Mutating a nanobody against transferrin-binding protein B

The target was the Moraxella transferrin-binding protein B C-lobe/N-lobe beta-barrel domain-containing protein.

Target sequence: MPTTGTATYKGFATHVANGAISMPDANFTVDYGNKTVAGTIKAASGEVALAGTISGSQFSGSKNGVSTNGYFYGNNAAELGGTYKNTAGSVSGAYGAKK

Starting nanobody, numbered sequentially rather than by an antibody scheme: QVQLQESGGGLVQPGGSLRLSCAASGLTEGINFMSWYRQAPGKERELVATTILRIHVTQYADSVKGRFTISRDNAKNTVSLQMNSLKPEDTAVYYCNLLRWEDTILFDYWGQGTQVTVSS

Folding the sequences together gives this model.
């Protein structure tokens, strides 16, 4: 895991809302020094904001009632992936993105 | 170059089962989204089931949830769709899709499709 600097990751989510699946863009900004992950799932039904704190190669957190849990993968945290859901379970999904 | 090959389609009676397979060749390491889409005559192609290969997370459309199961065989780079309790409305051409980023370039690969017909 990197310990300084920032990076952006781009990918997709497998977004579930109202019984339908879609694959919107998912973008992430990671600050390795401050140990933060900020993500945006650009779903047509509305953007979903994600926030997490890094611990080791894992991150987790919640924002606006949406929880997320994920991991970094590959050399120098080349990729990230994880899941998210709101409290009601009406919005959920998974994501994968690459630096 | 990635190539996708579907197999396992056919004609089946309502309530029956089929297992589709998607074999991927030329896959490189990374985040890969492998999905099954279907397209019925006169309709738009729809996403049925998807998995993110690295993290093993799977999502299903509500219309197939509980009846269809996606699984993978890492040794053979194969993703399968087990379709149980088939209905006439499941009749469609089923497509395997691979979607991934490499740097700033999006790669989007499709198989040729396999016909599933549910009819008495």
């Amino acid at each position: 895991m990197p310990t300084t600097g920032t990076a952006t990751y781009k990918g997709f989510a497998t977004h579930v809302a109202n019984g339908a699946i879609s694959m919107p863009d998912a973008n992430f900004t990671v600050d390795y020094g401050n140990k933060t992950v900020a993500g945006t799932i650009k779903a047509a039904s509305g953007e979903v904001a994600l926030a997490g704190t890094i611990s080791g190669s894992q991150f987790s957190g919640s924002k606006n009632g949406v929880s997320t849990n994920g991991y970094f993968y590959g050399n120098n945290a080349a990729e990230l992936g994880g899941t998210y859901k709101n409290t009601a379970g009406s919005v959920s999904g998974a994501y994968g993105a690459k630096k | 170059q990635v190539q996708l090959q579907e197999s396992g389609g056919g004609l089946v009676q309502p309530g029956g089962s089929l297992r589709l397979s998607c074999a991927a060749s030329g896959l490189t390491e990374g985040i890969n989204f492998m999905s099954w889409y279907r397209q019925a005559p006169g309709k738009e192609r729809e996403l049925v089931a998807t998995t993110i290969l690295r993290i093993h997370v799977t999502q299903y459309a509500d219309s197939v949830k509980g009846r269809f199961t996606i699984s993978r065989d890492n040794a053979k780079n194969t993703v399968s769709l087990q379709m149980n309790s088939l209905k006439p409305e499941d009749t469609a051409v089923y497509y395997c899709n691979l979607l991934r980023w490499e740097d700033t370039i999006l790669f989007d690969y499709w198989g040729q499709g396999t016909q599933v017909t549910v009819s008495s």

Every structure and binding outcome here was computed, not measured.

1. The first design carried N32S/R54G and was predicted to bind more loosely than the starting nanobody. In CDR2, R54 had lain against target Y73 and formed a salt bridge with target E79. Glycine lost the bridge and only grazed the ring. CDR1 position 32 made no lasting contact either way, so the missing charge pair was the likelier cause.

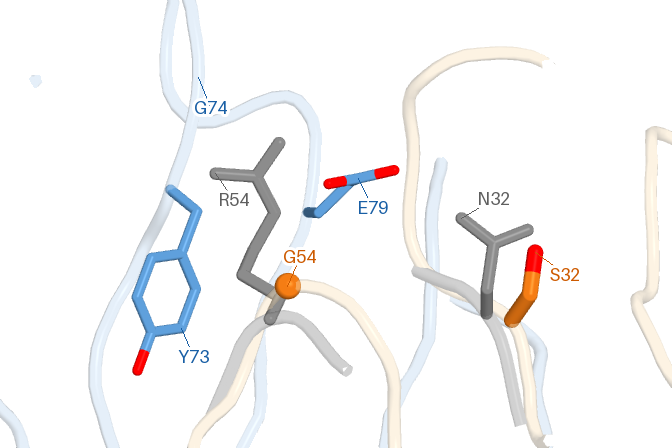
R54G and N32S near target Y73, G74 and E79, with old side chains gray, new ones orange and target residues blue. Each close-up shows one of several predicted models, with close polar atoms joined by dashes; the text goes by what most predictions agree on, which may be fewer bonds.

2. For I55Q/L99H, predicted binding strengthened. In CDR2, isoleucine had covered target Y73, G81 and G82; glutamine kept Y73 and used its amide to hydrogen-bond to target E79 and the L80 backbone. In CDR3, histidine retained leucine's contact with target F12 and added M23. The binder also shifted, bringing its I31 against target A97 and K98. Either mutation could have contributed, and the design became the current lead.

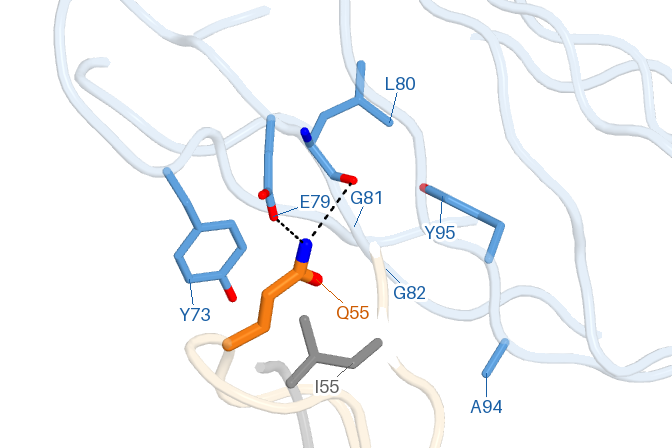
I55Q beside target Y73, E79, L80 and G81.

3. F33Y/T58S was expected to bind far more weakly than the current lead. F33 in CDR1 had spread across target F12, T14 and A94 through G96. Tyrosine hydrogen-bonded to the target backbone at F12 and G96 but gave up T14, A94 and Y95, suggesting that its hydroxyl cost the ring a close fit. CDR2 position 58 only brushed target T83 with either side chain.

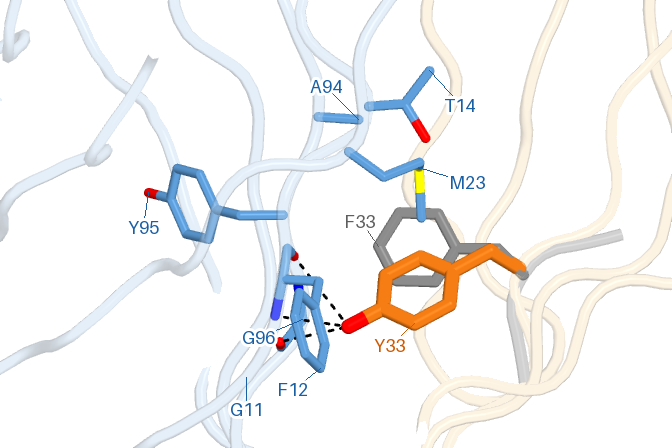
F33Y among target F12, T14, M23 and G96.

4. H99L/I105T made predicted binding weaker. Leucine touched target M23 but lost F12, and binder Q55 lost its hydrogen bond to the target backbone. CDR3 position 105 had no persistent contact before or after, so histidine's ability to span both target side chains probably mattered more.

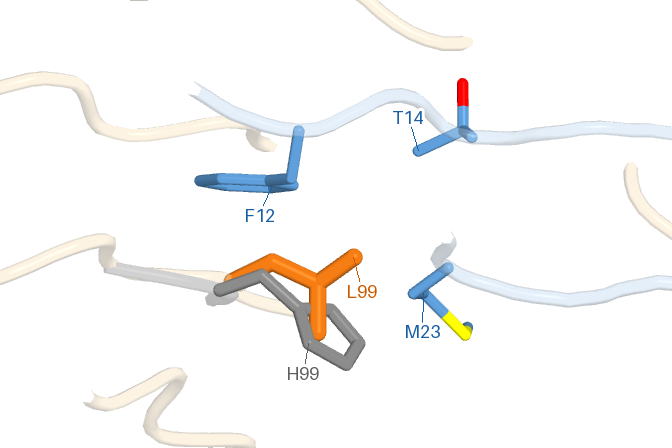
H99L near target F12, T14 and M23.

5. Q59V/E102R probably gave a much poorer binder, and no reliable complex could be modelled. Q59 in CDR2 had rested against target G93 and A94, while E102 in CDR3 had paired with target K98. Reversing a charge beside that lysine could have caused repulsion, but the shorter, branched valine could not be ruled out.

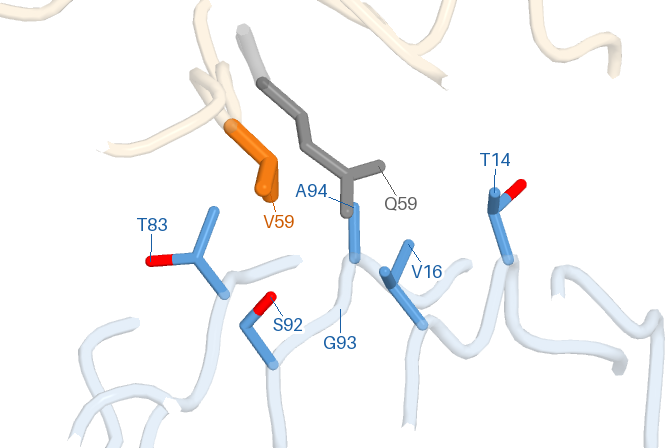
Q59V near target T14, G93 and A94.

6. With Q55I/H99G, computed binding fell far below that of the current lead. Isoleucine lay against target Y73 and G81 but could not reproduce glutamine's hydrogen bonds. Glycine, lacking a side chain, abandoned target M23 and scarcely reached F12. Both polar bonding and nonpolar coverage had been removed, and their costs could not be separated.

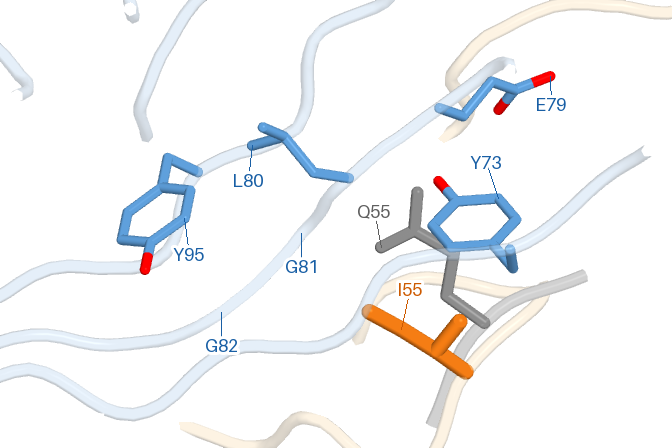
Q55I beside target Y73, E79, L80 and G81.

7. The next design, I31D/Q55F, was modelled as a much looser binder. I31 in CDR1 had nestled against target E79 and G96 through K98; aspartate held none of these, perhaps because its charge was unwelcome near E79. Phenylalanine met target Y73 and G81 without glutamine's hydrogen bonds, and the binder changed position.

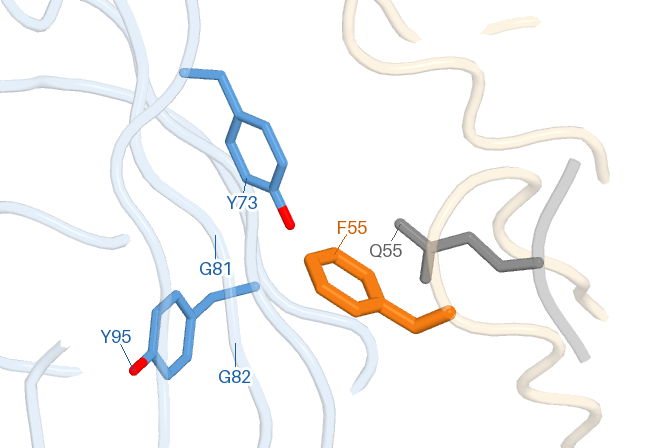
Q55F near target Y73, G81 and G82, with the old binder laid onto the new pose.

8. For H99G/L106Y, predicted binding dropped sharply. Glycine again left target F12 and M23, whereas tyrosine at CDR3 position 106 touched both, as leucine had. A second large loss involving H99G suggested that this nonpolar patch needed a side chain at binder position 99.

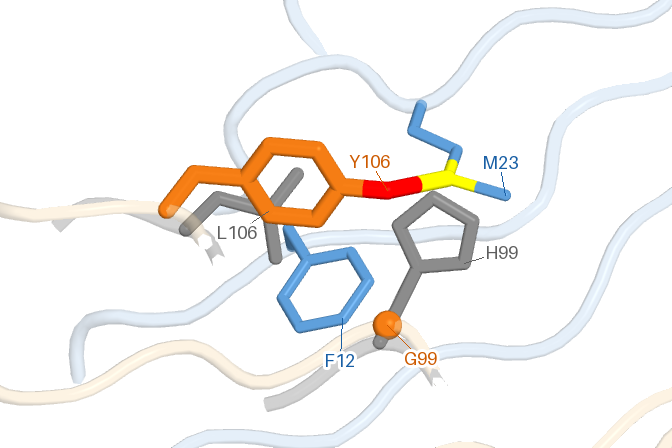
L106Y and H99G beside target F12 and M23.

9. I31L/Q59N was expected to bind much less well than the current lead. Leucine kept only target G96, losing E79, A97 and K98, and the shorter asparagine kept target G93 but not A94. Both mutations preserved chemical character, so shape and reach apparently mattered at one or both sites.

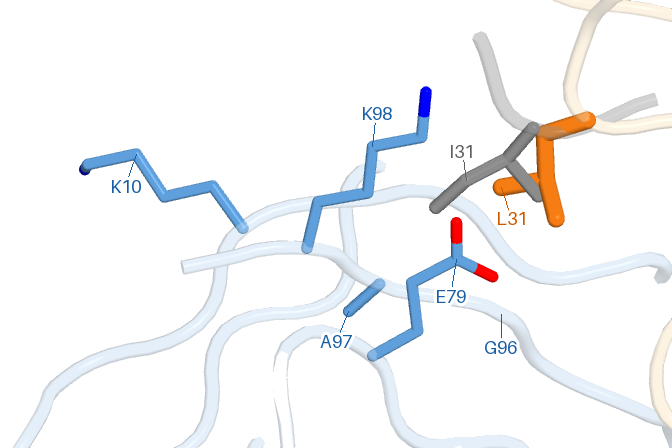
I31L near target E79, G96, A97 and K98.

10. Q59M/W101T made predicted binding far weaker. The broad ring of W101 in CDR3 had covered target K10, G11 and F12, while threonine touched only target K98. Methionine kept target G93 and exchanged A94 for V16. Removing the large aromatic surface was a plausible cause, although it was not tested alone.

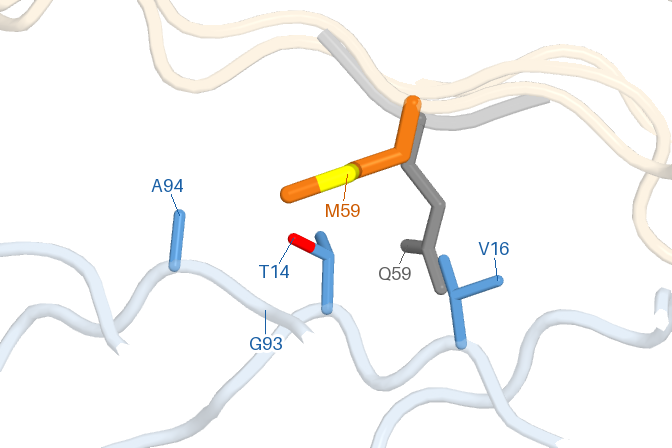
Q59M near target T14, V16, G93 and A94, with the old binder laid onto the new pose.

11. Q55W/L106V probably produced a far worse binder. Tryptophan reached target Y73, L80, G81 and G96 but lost glutamine's hydrogen bonds, and the neighboring binder residues H56 and V57 lost contacts. Valine still touched target F12 and M23. As with phenylalanine, a bulky ring at position 55 may have unsettled CDR2.

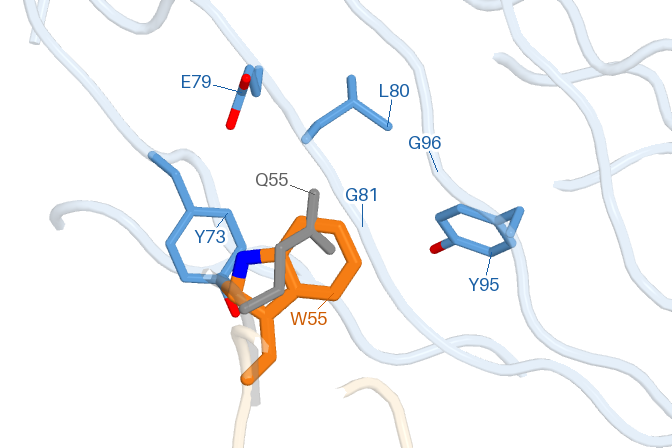
Q55W among target Y73, L80, G81 and G96.

12. With N32K/Q55I, computed binding weakened relative to the current lead. Lysine, like asparagine, found no lasting partner. Isoleucine traded glutamine's hydrogen bonds for nonpolar contact with target G81, and the binder shifted, drawing its I31 away from target A97 and K98. The lost bonds may have contributed, though an indirect effect of lysine remained possible.

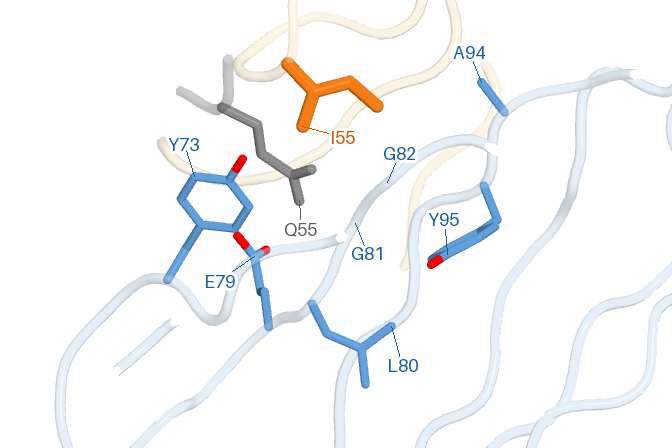
Q55I near target Y73, E79, L80 and G81.

13. The G30T/F33V design was predicted to bind far more loosely and yielded no dependable binding geometry. G30 in CDR1 had only skimmed target K98, whereas F33 had covered the strands bearing target F12 and A94. Valine was probably too small to replace the ring, but losing glycine's flexibility could also have distorted the loop.

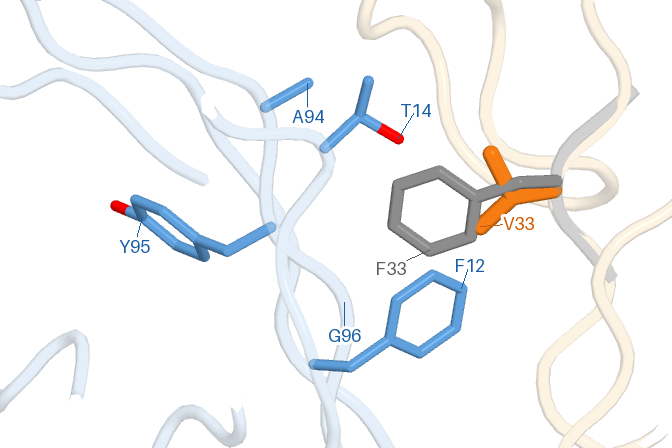
F33V near target F12, T14, A94 and G96, with the variant laid onto the earlier design's pose.

14. For G30S/F33N, expected binding declined steeply, again without a trustworthy complex. A small, polar asparagine seemed a poor substitute for phenylalanine against target F12 and its neighbors. Because binder G30 was also replaced, the ring's role was still not isolated.

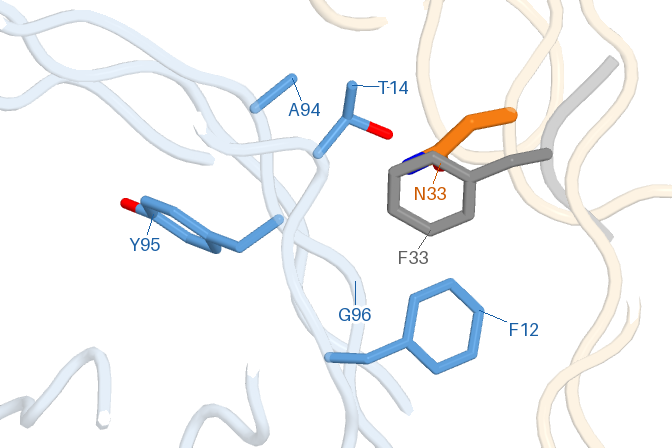
F33N near target F12, T14, A94 and G96.

15. Q55I/R100D was expected to bind more strongly than the current lead. R100 in CDR3 had lacked a regular partner, but aspartate formed a salt bridge with target K98. The binder shifted, and its I31 gained backbone hydrogen bonds to target E79 and K98. Isoleucine 55 lay against target Y73 and G81, just as in designs 6 and 12. Since both of those had lost ground, the new charge pair was the likelier source of the gain. This design became the current lead, carrying H99, D100 and the original I55.

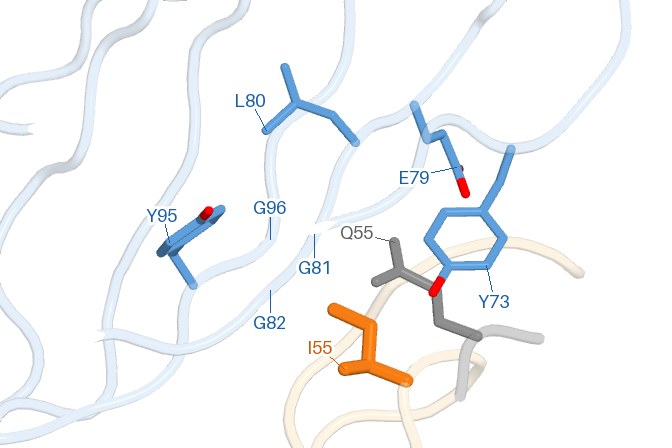
Q55I beside target Y73, E79, G81 and G82.

16. F33H/R54M made predicted binding much weaker. Histidine kept phenylalanine's contacts with target F12, A13 and M23 and hydrogen-bonded to T14. Uncharged methionine, however, lost the salt bridge to target E79 and the contact with Y73, and the binder moved. This echoed design 1, although a more polar ring at position 33 may also have been costly.

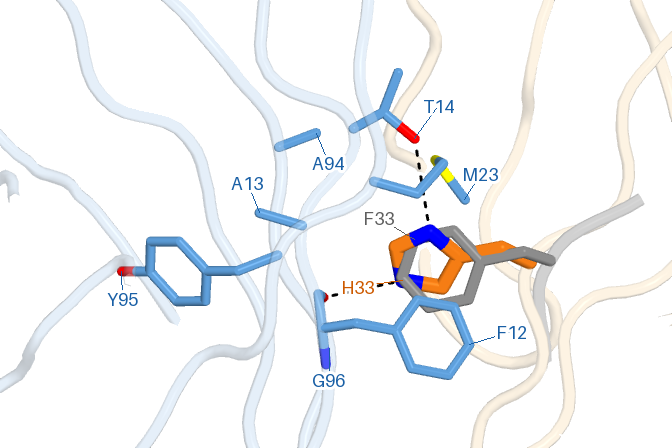
F33H among target F12, A13, T14 and M23.

17. T50N/R54K probably gave a better binder. In CDR2, threonine had touched target T14 and I21; asparagine gave up I21 but hydrogen-bonded to T14. Lysine preserved both of arginine's interactions, with target Y73 and E79. The added hydrogen bond offered a plausible explanation, though neither mutation was isolated. Both were carried forward.

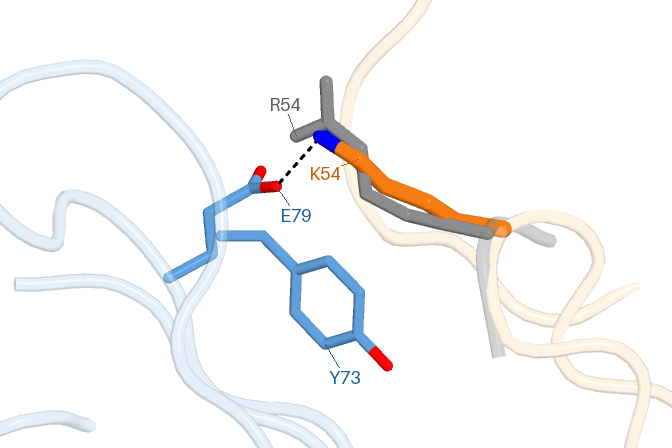
R54K beside target Y73 and E79.

Design 17 was the best overall. It differed from the starting nanobody by T50N/R54K/L99H/R100D and was predicted to bind far better, with a confidently modelled interface.

Final sequence: QVQLQESGGGLVQPGGSLRLSCAASGLTEGINFMSWYRQAPGKERELVANTILKIHVTQYADSVKGRFTISRDNAKNTVSLQMNSLKPEDTAVYYCNLHDWEDTILFDYWGQGTQVTVSS

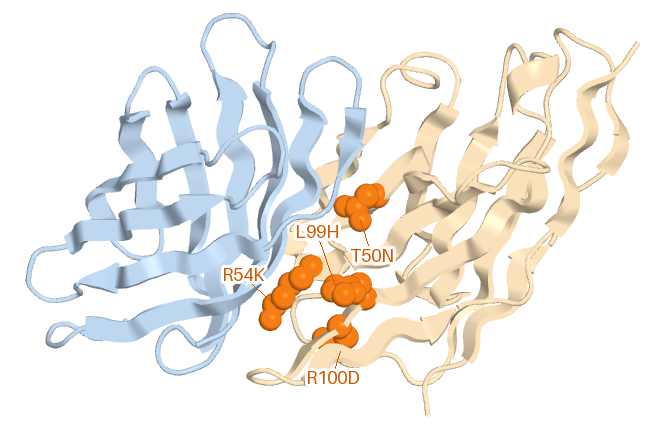
The final complex, with the target pale blue, the binder pale orange and side chains that differ from the start shown as orange spheres.

The predictions favored a binder that covered the target's exposed strands with nonpolar and aromatic side chains and complemented the nearby charges. Binder F33, H99 and L106 gathered around target F12, with the first two also reaching M23. Binder W101 covered target G11, F12 and G96, and I31 fitted against target E79 and G96. The favored charges were lysine or arginine at binder position 54, facing target E79, and aspartate at 100, facing target K98. Asparagine at 50 supplied a hydrogen bond to target T14, glutamine at 59 reached target T14 and G93, and position 55 accepted isoleucine or glutamine beside target Y73.

Because mutations came in pairs, the cautions were inferences. The predictions disfavored designs that replaced binder I31, F33 or Q59, shrank H99 or W101, removed the positive charge at 54, put a large aromatic ring at 55, or placed arginine at 102 near target K98.